# Nanobody changes at an acidic, helical site on a putative DNA packaging protein

The target is a putative DNA packaging protein from Paeniclostridium: MILTLEETKKFLKVDFDDDDEDIQDCIDAAEEYLKDATGKEFTSENKRAKRYCKILVNEWYKDKGLMEEEKRKKRVRFSLQTIMTQLKYGD

The starting binder is a nanobody (VHH): QVQLQESGGGLVEAGGSLRLSCLGSGLYSSLGSTGWFRQAPGKEREFVASISRSGRYTNYADSVKGRFTISRDNAKNTVYLQMSSLKPEDTAVYYCAGSRLFYGIVWGQGTQVTVSS

Computed backbone of the complex, before any changes:
């Protein structure tokens, strides 16, 4: 486990419970994607893995429409690729 | 990779209904928002509807509001477009599309919807 629900709600600035199942689904999907992409298992002790999952969860949870902000998504993609390289080859 | 496959298109009389399906395969969990676009002959592809990953948030083009409904069944990796009160102007190839974080938008192959008067 990399992220808890409570810490994830905190960084998303969600102070209600109605989305708990959706947020947990995003957490689970992000952790599964990271495991599949790297072939490694991480814990909350790896700060880069935690940052990676936070970015993924934020993007998925806040994605309200299909053709939103391609420039922002391009910047997010670049950040994720940089961190992924560090996770695969740096640690 | 994730792949999208549309189904449910066909010929229907004006005022009728159709339900389009978009089945996802592969790394379906890597998609964010999913939705529908359409392209009539000689026109640019236009947005029809989208639904967020969770299904909580939907968006519709003004031309289809009140007539079309998008929904999602994550257990089946499927997004639906229920089209009602169809008009000849709705005639188009309908494409399923999904937002990917790393590779932009993935597109399906399209399904033809033809609305006769």
């Amino acid at each position: 486990m990399i992220l808890t629900l409570e810490e994830t709600k905190k960084f998303l600035k969600v102070d209600f419970d109605d989305d708990d199942e959706d947020i947990q689904d995003c957490i689970d999907a992000a952790e599964e994607y990271l495991k599949d992409a790297t072939g490694k298992e991480f814990t909350s002790e790896n700060k880069r893995a935690k940052r990676y999952c936070k970015i993924l969860v934020n993007e998925w949870y806040k994605d309200k429409g299909l053709m939103e902000e391609e420039k922002r998504k391009k910047r997010v993609r670049f950040s994720l690729q940089t961190i992924m390289t560090q996770l695969k080859y740096g640690d | 990779q994730v792949q999208l496959q549309e189904s449910g298109g066909g010929l229907v009389e004006a005022g009728g209904s159709l339900r389009l399906s978009c089945l996802g395969s592969g790394l379906y969990s890597s998609l964010g928002s999913t939705g529908w676009f359409r392209q009539a002959p000689g026109k640019e592809r236009e947005f029809v509807a989208s639904i967020s990953r969770s299904g909580r948030y939907t968006n519709y083009a003004d031309s289809v509001k009140g007539r079309f409904t998008i929904s999602r069944d994550n257990a089946k990796n499927t997004v639906y477009l229920q089209m009602s009160s169809l008009k000849p102007e709705d005639t188009a190839v309908y494409y399923c599309a999904g937002s990917r974080l790393f590779y932009g938008i993935v597109w399906g192959q399209g399904t033809q919807v033809t609305v006769s008067s």

Numbering is sequential along each chain rather than by antibody convention. Nothing has been assayed, and all structures and binding effects are model predictions.

The site spans target helices bearing acidic residues and the hydrophobic Tyr33, Trp60 and Leu80, plus loops containing Asp19 and Asp63 through Met67. Initially, the binder's CDR1 and CDR2 meet these loops and nearby helical residues, while CDR3 lies against the helices. Each mutant is compared with the current lead, at first the starting design.

## 1. L101G, F102L

This pair is predicted to harm binding. In the current lead, binder Leu101 rests on target Glu59 and Leu80, and binder Phe102 on target Tyr33, Leu80 and Gln81. The mutant cannot be placed reliably, plausibly because both changes remove hydrophobic surface.

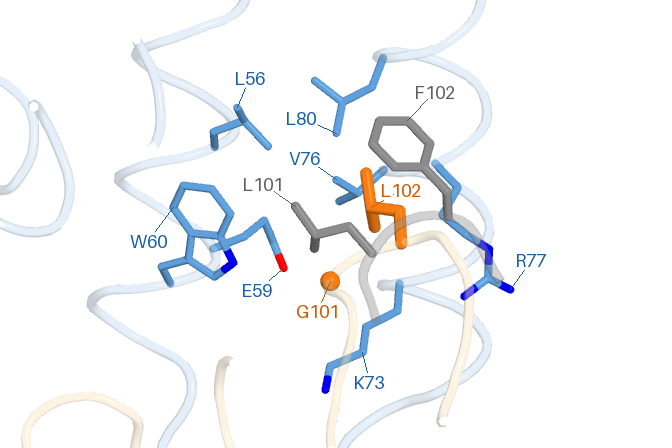
L101G and F102L, overlaid on the earlier pose near target Glu59 and Leu80, with old side chains gray, new ones orange and target residues blue. The close-ups each come from a single predicted structure, whose polar contacts are dashed; the discussion ignores those that don't recur across predictions.

## 2. S30E, R56K, S99T, R100L

This set is a loser for predicted binding. Binder Arg56 forms a salt bridge with target Asp19, and binder Ser99 hydrogen-bonds to target Lys73. Lysine keeps the charge but may not match arginine's geometry; with no dependable pose, the cause remains open.

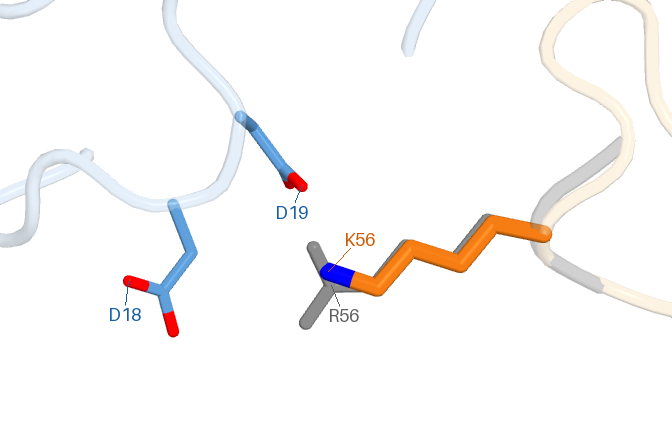
R56K, overlaid on the earlier pose near target Asp18 and Asp19.

## 3. S54K, I105L

The mutant's computed affinity comes out behind the current lead's. Binder Ser54 sits against target Asp22, while binder Ile105 makes no lasting contact. The pose becomes uncertain despite lysine's complementary charge, perhaps because space is tight.

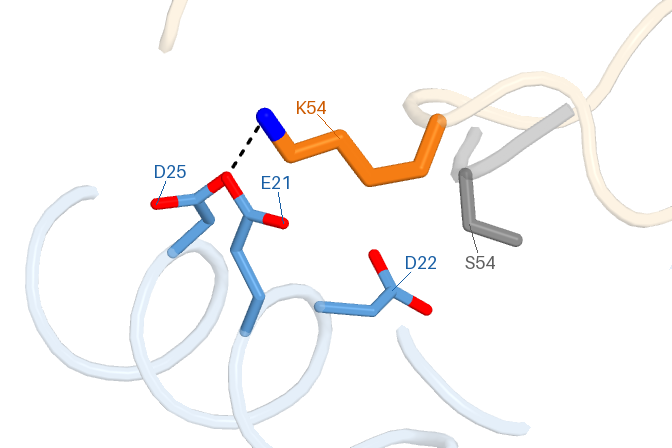
S54K beside target Glu21, Asp22 and Asp25.

## 4. Y57G, S99N

These changes are detrimental to modelled binding and leave the pose unresolved. Glycine removes the binder ring lying against target Lys64, and asparagine may not reproduce binder Ser99's hydrogen bond to target Lys73.

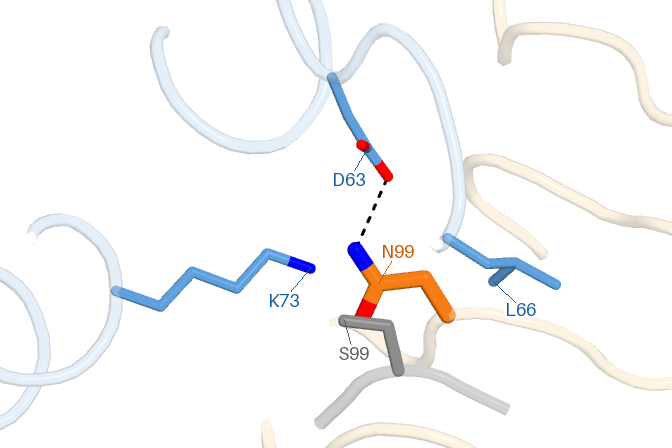
S99N beside target Asp63, Leu66 and Lys73.

## 5. S33I, R53D, G104H, I105L

This combination loses heavily in predicted binding. Isoleucine lacks the hydroxyl that binder Ser33 offers target Asp63. Aspartate replaces binder Arg53, which lies on target Trp60, adding negative charge near an acidic surface. Either could explain why no convincing pose emerges.

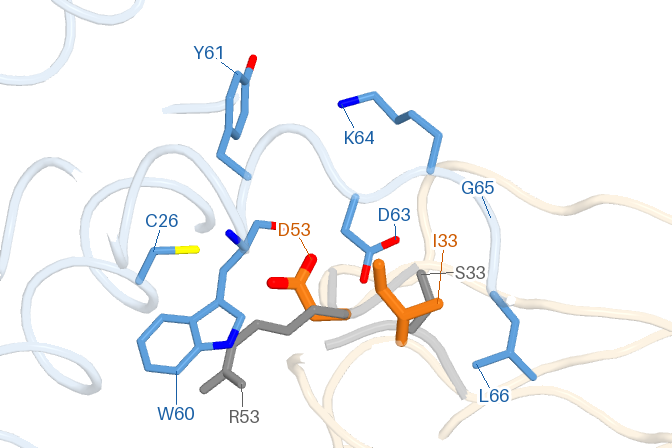
S33I and R53D, overlaid on the earlier pose near target Trp60 and Asp63.

## 6. S54E, Y57H

Predicted affinity falls behind the current lead's, and placement is unreliable. The binder's new glutamate may repel target Asp22, while histidine offers target Lys64 a smaller, more polar ring than tyrosine.

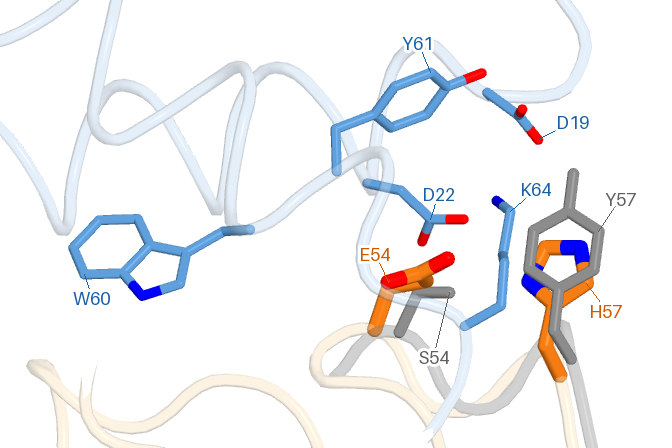
S54E and Y57H near target Asp22 and Lys64.

## 7. S54T, L101I

The model finds this pair harmful to binding and settles on no pose. Both changes add branching beside the backbone, which could crowd target Asp22 or disturb binder Leu101's backbone hydrogen bond to target Arg77.

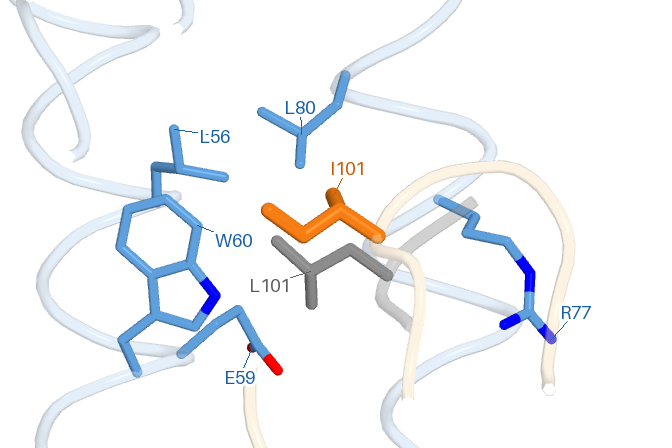
L101I among target Glu59, Arg77 and Leu80.

## 8. S50T, Y57S

This mutant is a loser for computed binding, with an ill-defined interface. Threonine adds bulk where binder Ser50 meets target Leu66, and serine probably cannot cover target Lys64 as binder Tyr57 does.

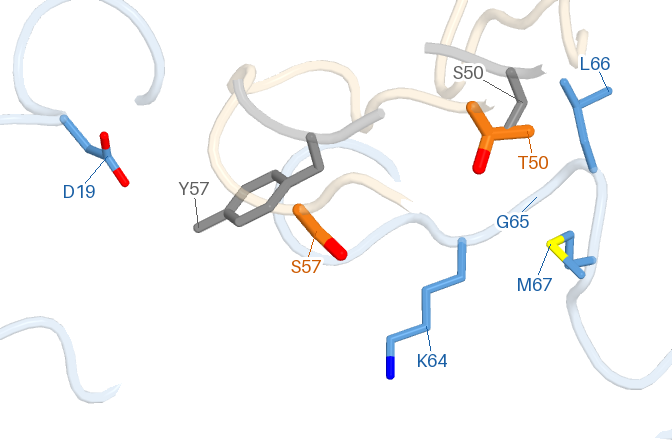
S50T and Y57S beside target Lys64 through Met67.

## 9. S33K, G35K, S50E, Y57D

Modelled affinity comes out far behind the current lead's, with no credible pose. Binder Ser33, Gly35 and Ser50 are small residues facing the target's Asp63–Leu66 loop, where long charged replacements probably do not fit. The ring against target Lys64 also goes.

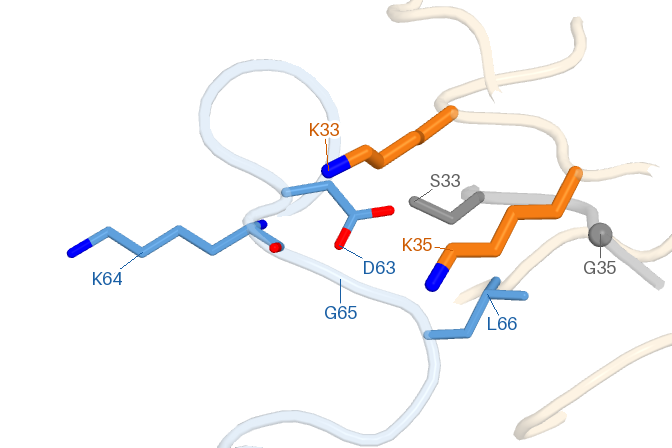
S33K and G35K beside target Asp63 through Leu66.

## 10. S99V, L101F

These changes are expected to harm binding. Valine cannot make binder Ser99's hydrogen bond to target Lys73, and phenylalanine may be too large for binder Leu101's place by target Glu59 and Leu80. The pose is too uncertain to tell which matters.

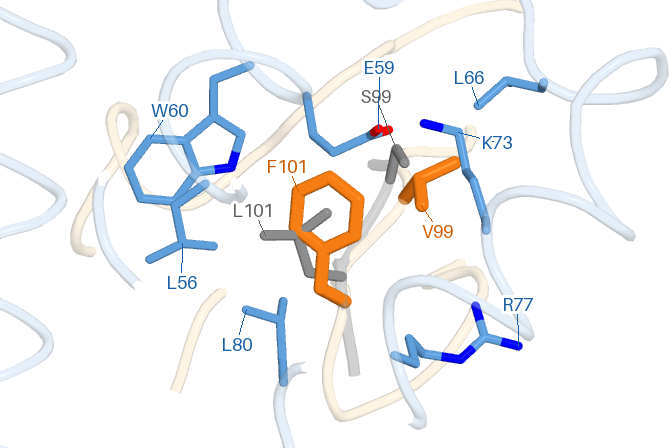
S99V and L101F near target Glu59, Lys73 and Leu80.

## 11. G35N, R56Y

This pair loses by a wide margin in predicted binding, and placement is doubtful. Tyrosine cannot form binder Arg56's salt bridge with target Asp19, and asparagine may crowd target Leu66, which binder Gly35 only grazes.

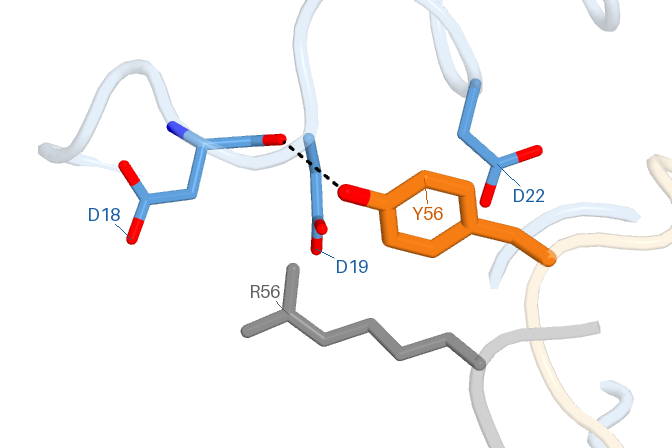
R56Y near target Asp18, Asp19 and Asp22.

## 12. S54T, R56Y, Y57I, Y103N

Computed affinity trails the current lead's badly, without a settled pose. Binder Tyr103 only brushes target Arg77, so likelier causes are in CDR2, which loses its charge pairing with target Asp19 and its ring against target Lys64.

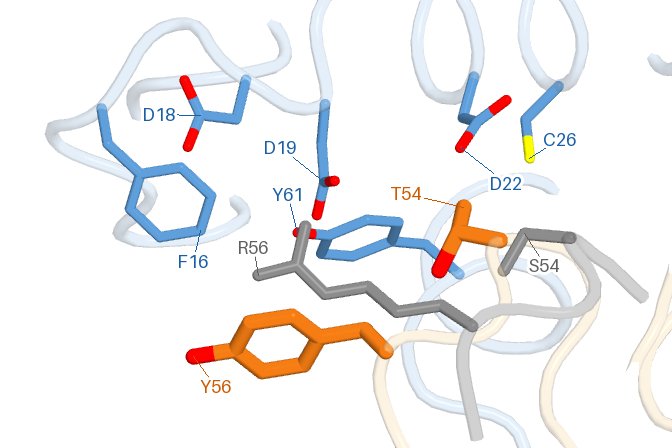
S54T and R56Y near target Asp19, Asp22 and Tyr61.

## 13. S33F, R56Y, S99W, I105V

This set is severely harmful to predicted binding. Aromatic residues replace the binder's polar partners for target Asp63, Asp19 and Lys73. Lost bonds and added bulk could both explain the unresolved pose.

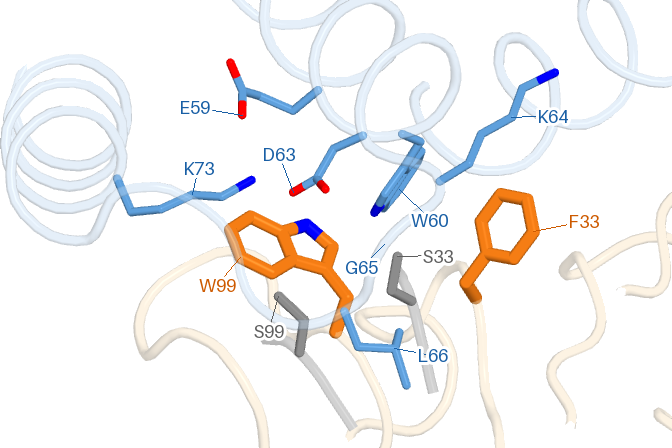
S33F and S99W near target Asp63, Leu66 and Lys73.

## 14. Y57N, N59H

This pair is a loser for modelled binding and gives no trustworthy pose. Both changes may loosen the hold on target Lys64, which packs against binder Tyr57 and hydrogen-bonds through its backbone to binder Asn59.

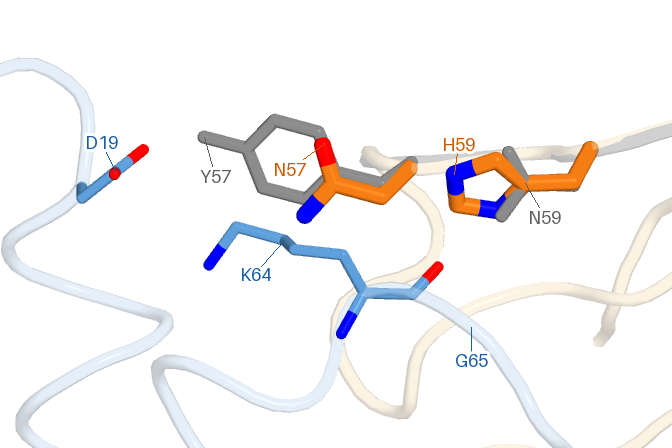
Y57N and N59H, overlaid on the earlier pose near target Lys64 and Gly65.

## 15. F102R, Y103F

Predicted affinity comes out far behind the current lead's, and the pose is uncertain. Y103F only removes a peripheral hydroxyl. F102R is the likelier cause, bringing charge to the hydrophobic patch at target Tyr33 and Leu80.

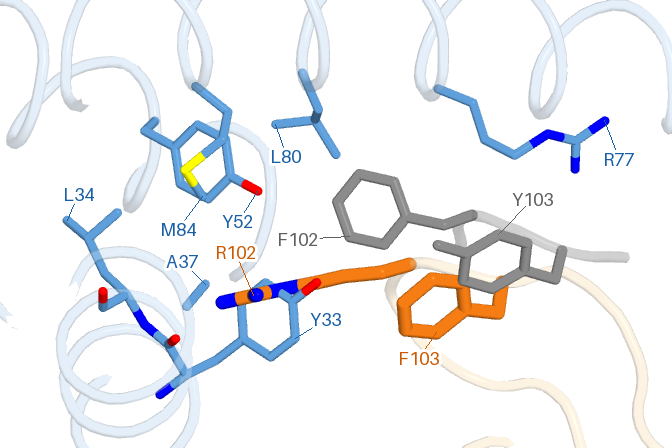
F102R and Y103F, overlaid on the earlier pose near target Tyr33, Arg77 and Leu80.

## 16. S29Y, S54G

This pair is predicted to benefit binding. Binder Ser29 only skims the target, whereas Tyr29 packs against target Ala29, Glu32 and Tyr33 and hydrogen-bonds to target Asp36. Its ring and hydroxyl appear to suit this partly hydrophobic, partly acidic helix face.

Binder Gly54 retains little contact with target Asp22, possibly easing a tight fit. Elsewhere, binder Tyr57 gains packing and a hydrogen bond with target Asp19, binder Phe102 reaches target Leu56, and binder Ser33 leaves target Leu66. Neither change is tested alone, and both carry forward in the new lead.

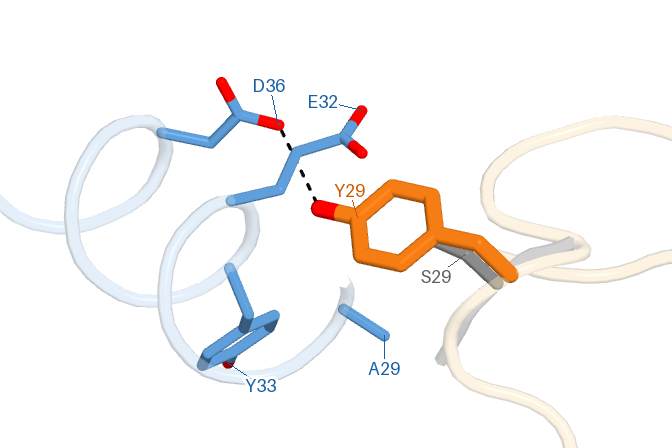
S29Y beside target Ala29, Glu32, Tyr33 and Asp36.

## 17. T34M, G35S, R100L, L101P

This set is a winner for predicted binding. Binder Pro101 keeps leucine's packing on target Leu56 and Glu59 and adds target Trp60, but loses the backbone hydrogen bond to target Arg77. Its compact ring may fit well and stiffen CDR3.

Binder Met34 and Leu100 make no persistent contact, and Ser35 only grazes target Gly65. Packing on the target loop shifts: binder Ser50 gains Gly65 and binder Asn59 gains Leu66, while binder Ser33 loses Gly65 and binder Phe37 loses Leu66. Credit cannot be divided, and all four changes join the current lead.

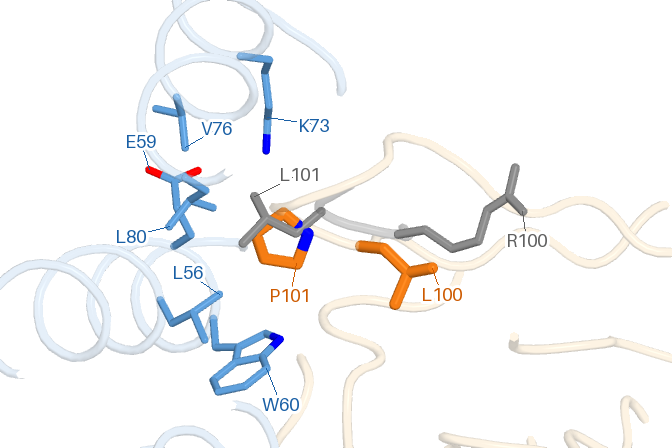
R100L and L101P near target Leu56, Glu59 and Trp60.

## 18. Y57F, I105L

Computed affinity comes out ahead of the current lead's. Binder Phe57 still lies against target Lys64 but gives up the hydrogen bond to target Asp19. Binder Arg56 now packs on that aspartate and gains a salt bridge with target Asp22, which may compensate.

Binder Leu27 also reaches target Asp36, while binder Ser99 loses a hydrogen bond to target Asp63. Binder Leu105 stays clear of the target, so contacts explain no role for it. Both changes are kept.

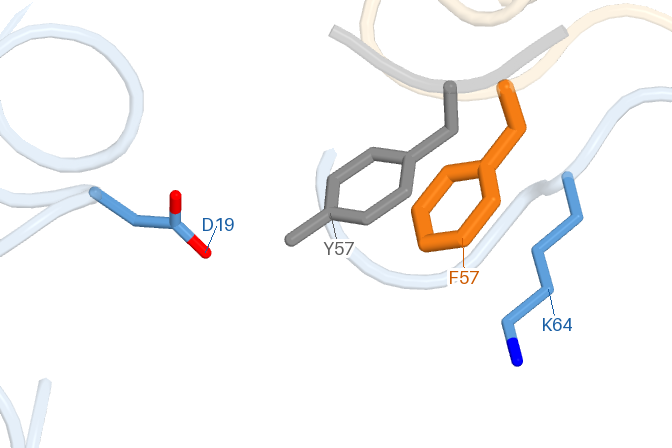
Y57F near target Asp19 and Lys64.

## 19. L31W, R53M, G54K, N59L

These changes are predicted to harm binding greatly, and the pose becomes unreliable. Methionine forfeits binder Arg53's salt bridge with target Asp25, and leucine lacks the amide that binder Asn59 offers target Lys64. Tryptophan and lysine may crowd target Trp60 and Asp22. The current lead stands.

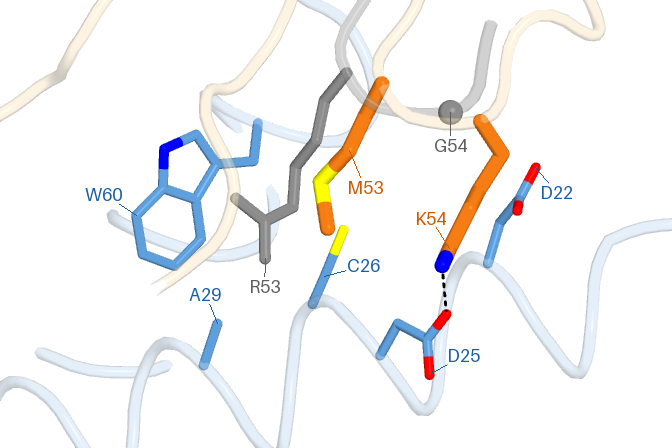
R53M and G54K near target Asp22, Asp25 and Trp60.

## The final design and what the target favors

The best design is mutant 18, with far better predicted binding than the start and a confidently modelled interface: QVQLQESGGGLVEAGGSLRLSCLGSGLYYSLGSMSWFRQAPGKEREFVASISRGGRFTNYADSVKGRFTISRDNAKNTVYLQMSSLKPEDTAVYYCAGSLPFYGLVWGQGTQVTVSS

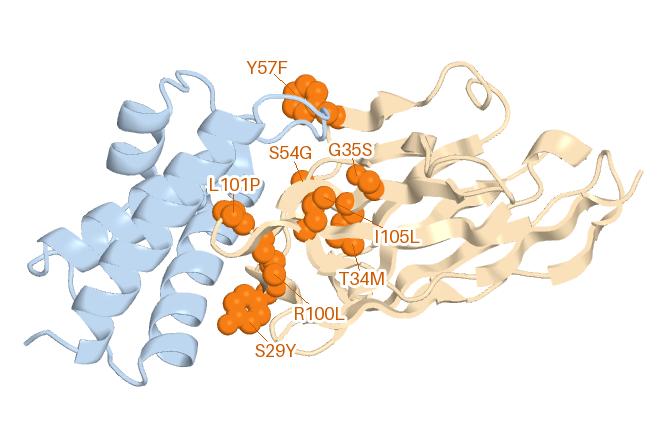
The final complex, with the target pale blue, the binder pale orange and side chains differing from the start as orange spheres.

Every mutant combines changes, so preferences at single positions are inferences. On the helices, the predictions favor binder Tyr29 spanning target Ala29 to Asp36, compact Pro101 against target Leu56, Glu59 and Trp60, and aromatic Phe102 on target Tyr33, Leu56 and Leu80.

At the acidic patch, they favor binder Arg53 for target Asp25 and binder Arg56 for target Asp19 and Asp22, with glycine at binder position 54. The target loop appears to want small polar partners: binder Ser33 for Asp63, binder Ser50 for the Gly65 backbone and binder Asn59 for the Lys64 backbone. Target Lys64 also favors a six-membered aromatic ring at binder position 57, with no need for a hydroxyl.

The predictions argue against bulk at binder positions 33, 35, 50, 54 and 99, acidic groups facing the target's aspartates, replacing either interface arginine, and charge at binder position 102.